Design review of a minibinder against a lipoprotein

The binder covered two adjoining parts of its target, a lipoprotein. One was the largely hydrophobic helix at the N-terminus, and the other was a face of strands and loops where nonpolar side chains lay among charged ones. The binder was a 70-residue minibinder made of a short leading loop and two helices.

Target sequence: MRRTLLFLAISSLTACVSPLPAANPNMAWVDFAMPTPGGKVLMAESLDNKRLKDGRFFQVTPGSHELKVRFDFELFYGGFGMEFDSPNRLCYLTVHYDHFEAGQRYLLEARSLTSTPSARLYNAKRELVAEESQTFCLP

Starting binder sequence: DFDFEDLSDEEFIELLKKEMIRIMRELYTEYKYYKNRKDDPENYKYYKKTKIKMKIAKKKFKKIVYQILN

A model of the two together, with the target as the first chain:
């Protein structure tokens, strides 16, 4: 398979997505790590109980926030993108952190060592600063 | 300038995965946002639009995933 053809197929969808907003230096930015092969994909669901339109990141004021993430499904083997509305394997994880700092970038990483998903929040120095406080899965 | 043929197979697969994940994080979340508001007439047209965009992207990703696995 020619690599350029596969990438062009994906690139045709870039017109359907918005550019990322510029990072606000007065706020903190939270990125999502890439999943491992066969791993799980996290998406932003809500910030402080307010649903978000864009699941690519969080941008938060300094201080205390509650990040809720949606843990939908395996990229290549479990039907990533196939059953978005299905209740088969849907989990919500909540991460609470009190010390978000302006101008800093944080990273959320899924951990899927067992059947129960977990999430870890790392600061810019790659130090672990929070883990999920709640996990709720539908069947 | 960038030549995809210079990447190892593993590097190219990771590049494709990253792009697919980035796109689906926006499209799927936007679709769910308006799906939860589809009873509001002003939001219903956006629900329909985002549903179509997400379905198109889903079909393309499914084909790409199949080609990578086979």
């Amino acid at each position: 398979m020619r690599r350029t053809l596969l990438f062009l197929a994906i690139s045709s969808l870039t017109a359907c997505v918005s550019p990322l907003p510029a990072a606000n230096p007065n706020m903190a930015w939270v990125d999502f790590a890439m999943p491992t092969p066969g791993g799980k994909v996290l998406m932003a669901e809500s910030l402080d109980n307010k649903r978000l339109k864009d699941g690519r990141f969080f941008q938060v004021t300094p201080g205390s926030h509650e990040l809720k993430v949606r843990f939908d499904f395996e990229l290549f083997y479990g039907g990533f993108g196939m059953e978005f509305d299905s209740p088969n394997r849907l989990c919500y994880l909540t991460v609470h952190y009190d010390h978000f700092e302006a101008g800093q970038r944080y990273l959320l990483e899924a951990r899927s060592l067992t059947s129960t998903p977990s999430a870890r929040l790392y600061n810019a120095k790659r130090e672990l600063v929070a883990e999920e406080s709640q996990t709720f899965c539908l069947p | 300038d960038f030549d995809f043929e210079d990447l190892s197979d593993e590097e190219f697969i990771e590049l494709l995965k990253k792009e697919m994940i980035r796109i689906m994080r926006e499209l799927y979340t936007e679709y769910k946002y308006y799906k939860n508001r589809k009873d509001d007439p002003e939001n219903y047209k956006y629900y329909k639009k985002t549903k179509i965009k997400m379905k198109i992207a889903k079909k393309k990703f499914k084909k790409i995933v199949y080609q990578i696995l086979n």

All structures and all changes in binding described here came from computation, and none was checked by experiment. Each trial was built on, and compared with, the best design up to that point, called the baseline.

Trial 1. D9Q and K58L each removed a charge from the starting binder. Asp9, in the first helix, had formed a salt bridge with target Arg3. Lys58, in the second, had rested against target Met82 and Phe84 and hydrogen-bonded to the Met82 backbone. The variant performed about level with the baseline in silico, and neither mutation was kept. Gln9 still reached Arg3, now through a hydrogen bond, and Leu58 stayed against Phe84 while losing Met82. Each replacement preserved part of the old interaction, which may explain why so little changed.

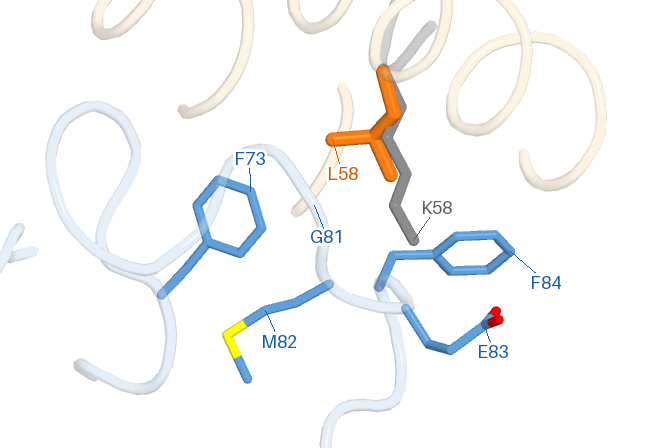
K58L is shown with target Phe73 and Gly81 to Phe84, with the old side chain in gray, the new one in orange and the target's residues in blue. Only one of the repeated predictions is pictured each time, with dashes for its possible hydrogen bonds; the text counts only contacts that most of the models share.

Trial 2. I23V shortened a first-helix side chain that had touched Val17, in the loop after the target's N-terminal helix. The mutation was predicted to strengthen binding, and the variant became the baseline. The binder shifted, placing Val23 against target Ile10, Leu13 and Thr14. Binder Glu19 and Glu26 gained hydrogen bonds to target Ser11 and Thr14 respectively, although binder Arg25 lost its contacts with target Met43 and Gly55. Valine is branched and nonpolar like isoleucine but one carbon smaller, which probably let the binder settle more snugly along the target helix.

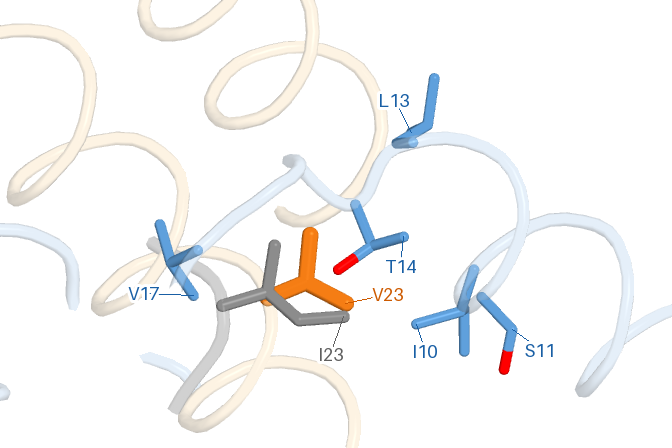
I23V is shown with target Ile10, Ser11, Leu13, Thr14 and Val17.

Trial 3. V23N and N36H both changed the binder's first helix. Val23 had sat among target Ile10, Leu13 and Thr14, while Asn36 had hydrogen-bonded to target Arg51. The pair underperformed the baseline by a wide margin in silico and was dropped. The variant could not be placed reliably on the target, so its contacts were unknown. A polar amide at position 23 would plausibly be costly to bury among mostly nonpolar neighbours, but the change at position 36 may also have contributed.

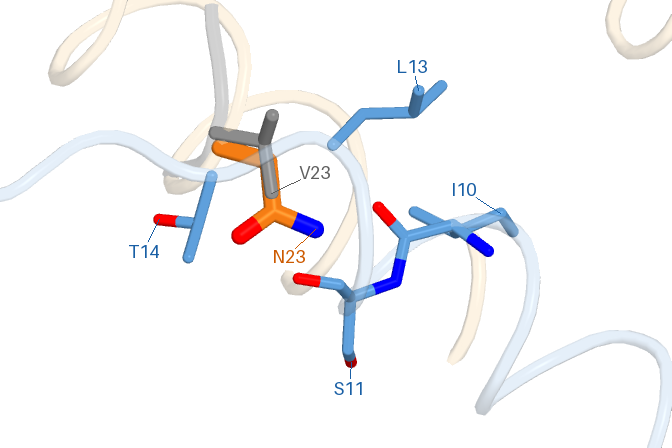
V23N is laid onto the baseline's pose beside target Ile10, Ser11, Leu13 and Thr14.

Trial 4. F12D put an acidic residue early in the binder's first helix, where Phe12 had leaned on target Arg3 and Leu6. It was predicted to weaken binding greatly and was not kept. No dependable bound arrangement emerged. Although aspartate can pair with arginine, it probably could not replace the broad surface that the ring had offered to Leu6 and the long side chain of Arg3.

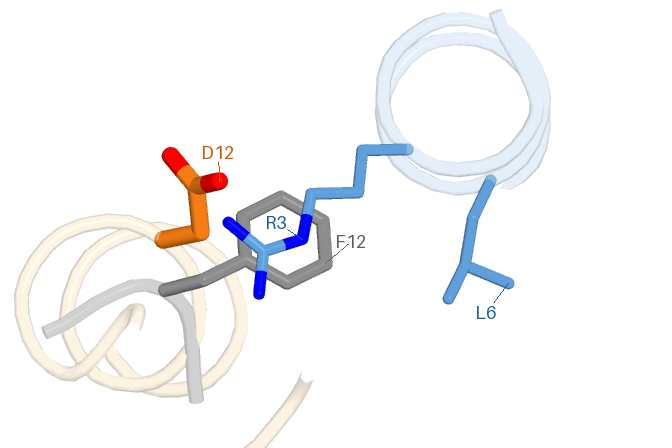
F12D is overlaid on the baseline's pose with target Arg3 and Leu6.

Trial 5. F4I, in the binder's leading loop, was combined with L16S in its first helix. Phe4 had contacted target Arg3, Thr4 and Phe7 and made a backbone hydrogen bond to Arg3. Leu16 had lain against target Leu6, Phe7 and Ile10. In silico the variant underperformed severely, and the baseline stood. Its position on the target was left uncertain. Both mutations reduced the nonpolar bulk facing the target helix around Phe7, a likely cause of the loss, though their separate shares were unknown.

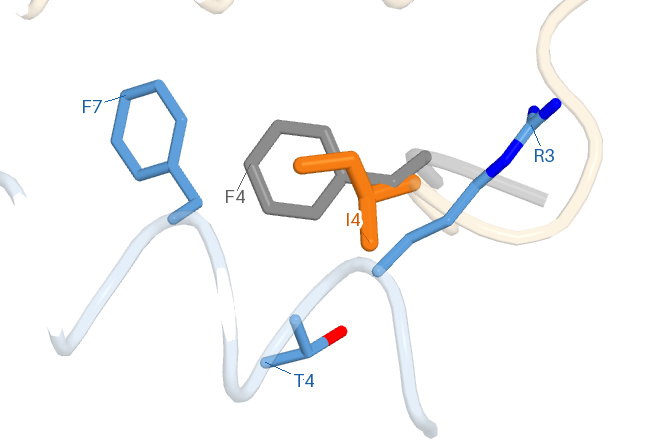
F4I is laid onto the baseline's pose near target Arg3, Thr4 and Phe7.

Trial 6. E19F exchanged a first-helix glutamate for an aromatic residue. Binder Glu19 had run alongside target Phe7, Ile10 and Ser11 and hydrogen-bonded to the serine. A large weakening of binding was predicted, and the mutation was set aside. The modelled complex was too uncertain to supply new contacts. Phenylalanine might seem suited to such hydrophobic neighbours, but it could not keep the hydrogen bond, and its rigid ring may have crowded the space between the helices.

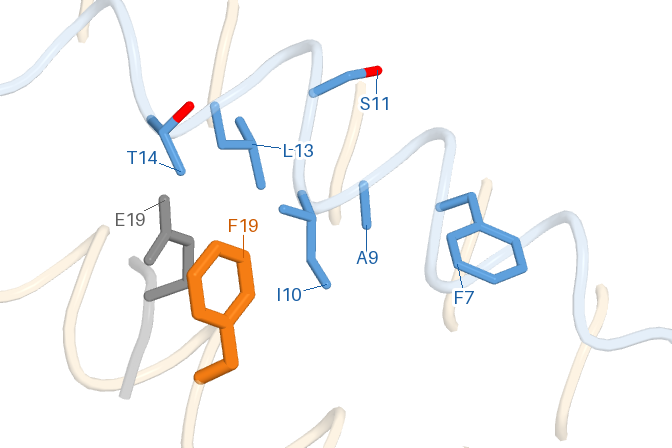
E19F is shown with target Phe7, Ala9, Ile10, Ser11, Leu13 and Thr14.

Trial 7. M20Y and K60L altered one residue in each binder helix. Met20 had touched target Ile10, and Lys60 had touched target Leu13. This variant far outperformed the baseline in silico and replaced it, so both mutations went forward with I23V. Tyr20 lay against target Gly39 and Val41, while Leu60 met Ala9 and Ile10 on the target helix. Binder Glu5 gained hydrogen bonds to the backbone of target Arg2 and Arg3, and binder Lys17 to that of target Pro35, while binder Phe12 and Leu16 lost touch with target Leu6. Leucine probably suited the nonpolar helix better than lysine, and tyrosine may have helped engage the neighbouring loop and strand. Neither mutation was tried alone, so the credit belonged to the pair.

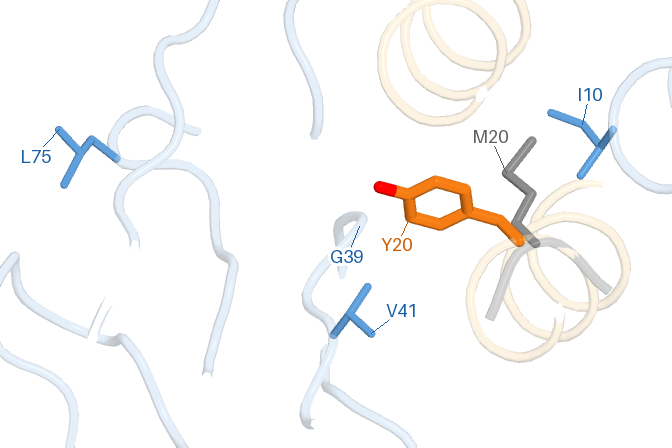
M20Y is shown with target Ile10, Gly39, Val41 and Leu75.

Trial 8. I21Y enlarged the next residue along the binder's first helix, where Ile21 had nestled among target Met34, Pro35 and Val41. The mutation was predicted to weaken binding sharply and was discarded. No trustworthy placement of the binder was obtained. A site that accommodated compact, branched isoleucine may have lacked room for a long ring tipped with a hydroxyl.

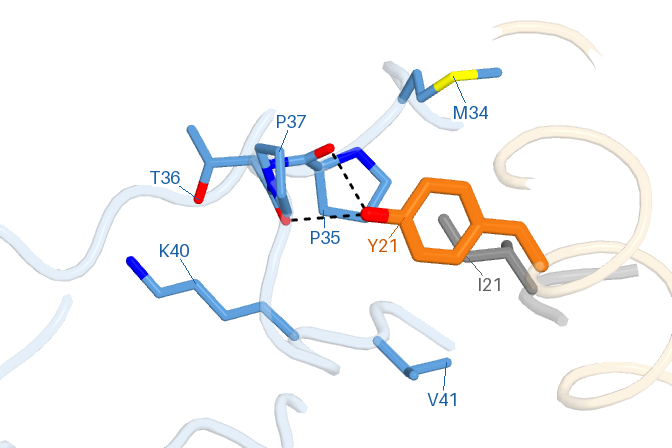
I21Y is shown with target Met34, Pro35, Thr36, Pro37, Lys40 and Val41.

Trial 9. I21K and R25A together moved a positive charge one turn along the binder's first helix. Ile21 had occupied the patch formed by target Met34, Pro35 and Val41. Arg25 had rested on target Phe32 and hydrogen-bonded to the backbone of target Leu42. The combination underperformed heavily in silico and went no further. With no reliable complex to inspect, two explanations remained open: lysine brought a charge to a nonpolar patch, and alanine lacked both the reach and the hydrogen-bonding group of arginine.

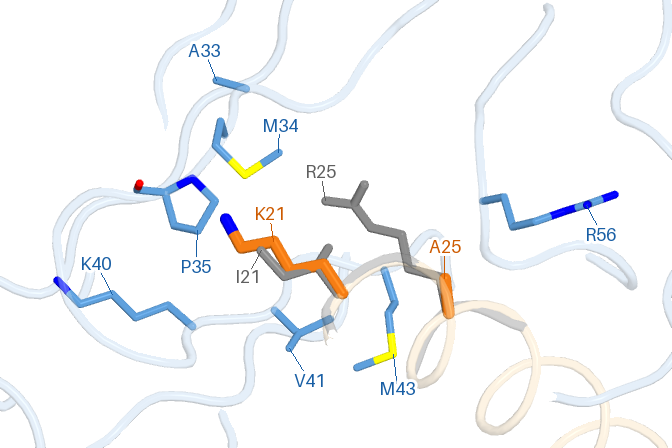
R25A and I21K are overlaid on the baseline's pose with target Ala33, Met34, Pro35, Lys40, Val41, Met43 and Arg56.

Trial 10. F4V removed a ring from the binder's leading loop, and R25W added one to its first helix. Phe4 had lain against target Arg3, Thr4 and Phe7, and Arg25 had engaged target Phe32 and the Leu42 backbone. Binding was predicted to weaken markedly, leaving the baseline unchanged. How this variant would sit was unresolved. Valine may have covered too little of the target helix, or tryptophan may have been unable to reproduce the flexible reach of arginine toward the backbone.

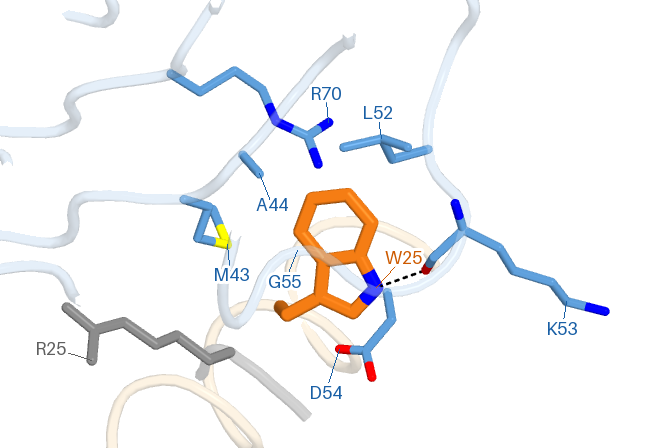
R25W is shown with target Met43, Ala44, Leu52 to Gly55 and Arg70.

Trial 11. K17V placed a short, branched residue in the binder's first helix. Lys17 had extended along target Met34 and hydrogen-bonded to the backbone of target Pro35 and Thr36. The variant greatly underperformed the baseline in silico and was not adopted. Val17 touched target Gly38 instead. Binder Ile21 also lost target Val41, and binder Val23 lost target Leu13, although a salt bridge appeared between binder Glu26 and target Arg56. The lysine's length and amino group had probably secured the target loop and helped keep the rest of the helix aligned.

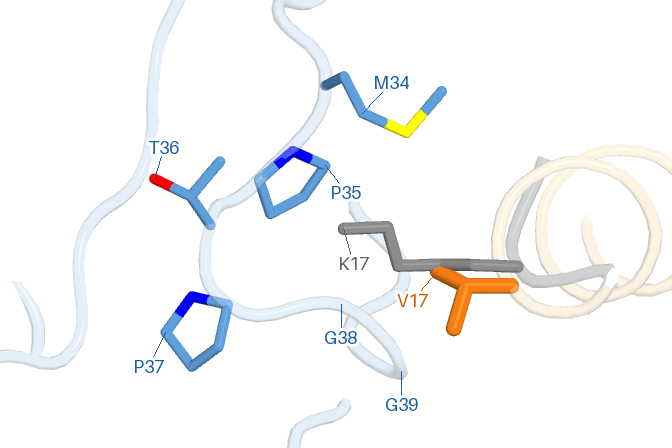
K17V is shown with the target loop from Met34 to Gly39.

Trial 12. E5V changed the binder's leading loop, where Glu5 had touched target Arg3 and hydrogen-bonded to the backbone of target Met1, Arg2 and Arg3. The mutation was predicted to weaken binding substantially, so glutamate stayed. The new contacts could not be assigned with confidence. Backbone NH groups at the start of a helix lack partners within it, and the carboxylate had likely capped them, which a valine side chain could not do.

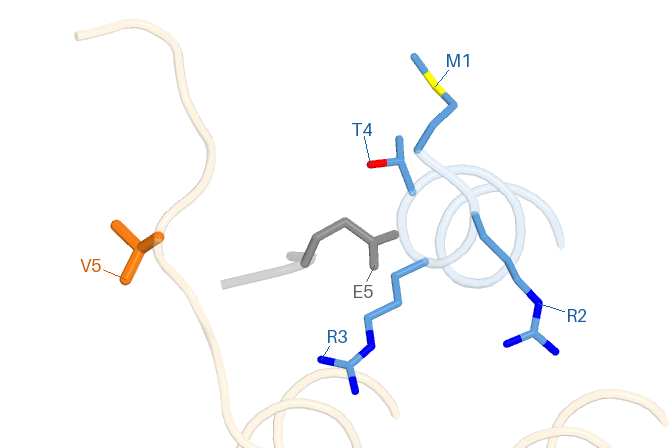
E5V is laid onto the baseline's pose beside target Met1, Arg2, Arg3 and Thr4.

Trial 13. F12L kept binder position 12 nonpolar but removed its ring. In this baseline, Phe12 had contacted only Arg3 of the target. The leucine variant underperformed by a large margin in silico and was dropped. The binder moved, bringing Leu12 against target Arg3, Leu6 and Phe7 and giving binder Ile13, Leu15 and Leu16 new partners on the target helix. Meanwhile binder Phe4 no longer lay against target Arg3 and Thr4, and binder Glu5 lost its hydrogen bond to target Met1. The ring may have held the alignment that the leading loop needed, and the added local contacts apparently did not compensate.

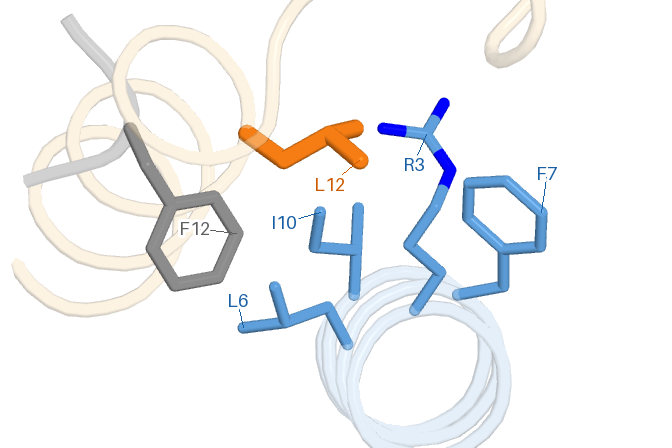
F12L is shown with target Arg3, Leu6, Phe7 and Ile10.

Trial 14. R25N was paired with L69K, near the end of the binder's second helix. Arg25 had contacted target Phe32 and the Leu42 backbone, whereas Leu69 had no consistent partner on the target. Together they were predicted to weaken binding greatly, and neither was retained. The variant had no well-defined bound position. Asparagine may have been too short to stand in for arginine, though an effect of Lys69 on the binder's own fold could not be excluded.

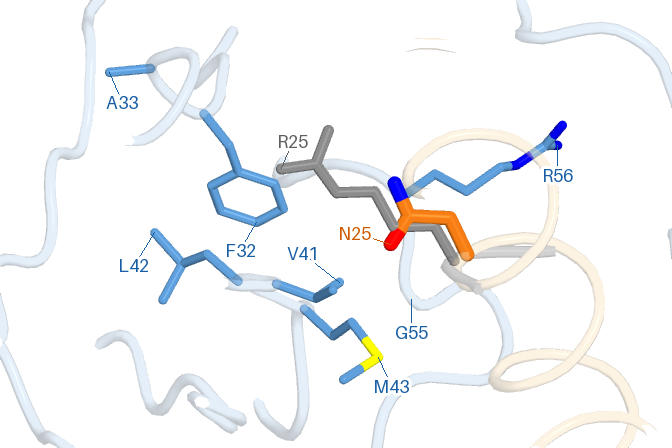
R25N is overlaid on the baseline's pose with target Phe32, Ala33, Val41, Leu42, Met43, Gly55 and Arg56.

Trial 15. L27I changed the shape of a first-helix side chain without changing its size. Binder Leu27 had sat against target Leu13 and Ala15. In silico the variant underperformed steeply, and leucine was kept. No credible complex was available, so contacts could not explain the result. Isoleucine branches closer to the backbone, which may have spoiled the fit or made the helix less favorable.

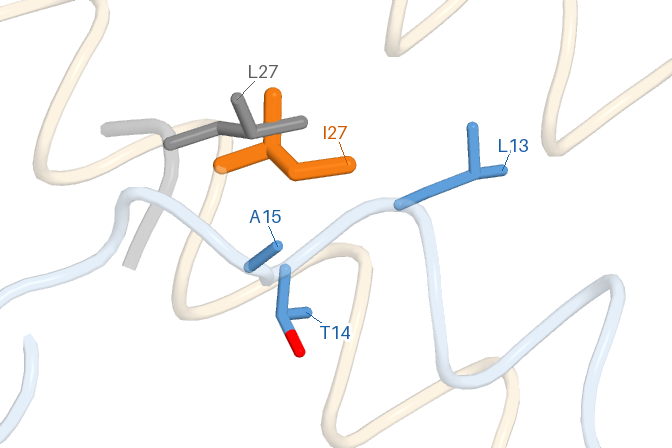
L27I is shown with target Leu13, Thr14 and Ala15.

Trial 16. F12L was combined with V23I, which restored the binder's starting residue at that position. Phe12 had leaned on target Arg3, and Val23 on target Ile10, Leu13 and Thr14. The pair was predicted to weaken binding severely and was not carried forward. Its placement on the target was unreliable. The result agreed with trials 2 and 13, but F12L had caused a large loss alone, so any added cost of isoleucine was unclear.

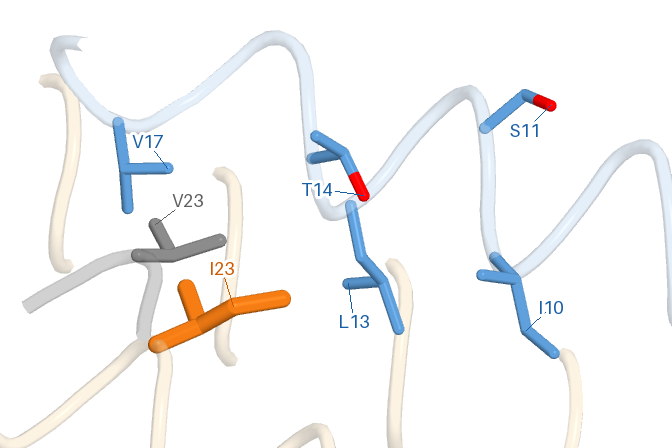
V23I is shown with target Ile10, Ser11, Leu13, Thr14 and Val17.

Trial 17. Y66D introduced a negative charge late in the binder's second helix, where Tyr66 had rested against target Phe84. The variant underperformed the baseline by a wide margin in silico, and tyrosine remained. Asp66 still touched Phe84, so a change of partner did not account for the loss. A small carboxylate was probably a much poorer neighbour for that ring than another aromatic side chain.

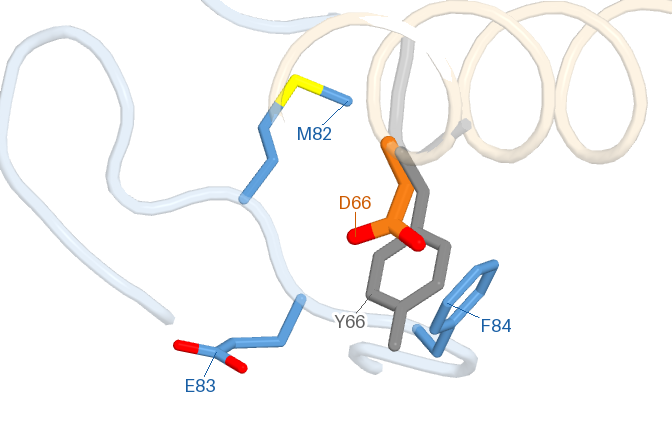
Y66D is shown with target Met82, Glu83 and Phe84.

The best design overall was the one from trial 7, carrying I23V, M20Y and K60L. It far outperformed the starting design in silico, and its interface was predicted with confidence.

Final binder sequence: DFDFEDLSDEEFIELLKKEYIRVMRELYTEYKYYKNRKDDPENYKYYKKTKIKMKIAKKLFKKIVYQILN

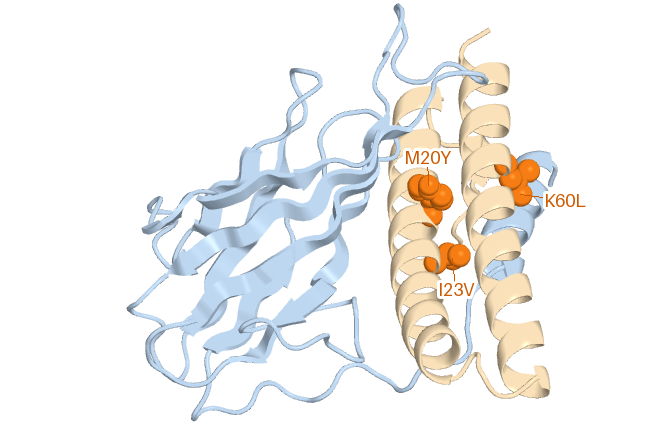
The whole final complex is shown with the target in pale blue, the binder in pale orange and the side chains that differ from the start as orange spheres.

Along the target's N-terminal helix, the predictions favored nonpolar binder residues of particular shapes: valine at 23 and leucine at 27, each preferred over isoleucine. Leucine at 60, against target Ala9 and Ile10, was favored jointly with tyrosine at 20, against target Gly39 and Val41. Near the start of that helix, they favored phenylalanine at binder position 12 and glutamates at 5 and 19, which hydrogen-bonded to the target's backbone and Ser11 respectively. Binder Phe4 and Leu16 covered target Phe7, though the evidence for keeping them came only from paired mutations.

On the strands and loops, the predictions favored a binder with lysine at 17 to reach the backbone of target Pro35 and Thr36, a compact isoleucine at 21 against target Met34 and Val41, and tyrosine at 66 beside target Phe84. Arginine at 25 also appeared worth keeping, although it was never changed alone. The changes to avoid, on these predictions, were exchanging hydrogen-bonding side chains at 5, 17 or 19 for nonpolar ones, putting a large ring at 21, and replacing the aromatic residues at 12 or 66 with smaller or acidic ones.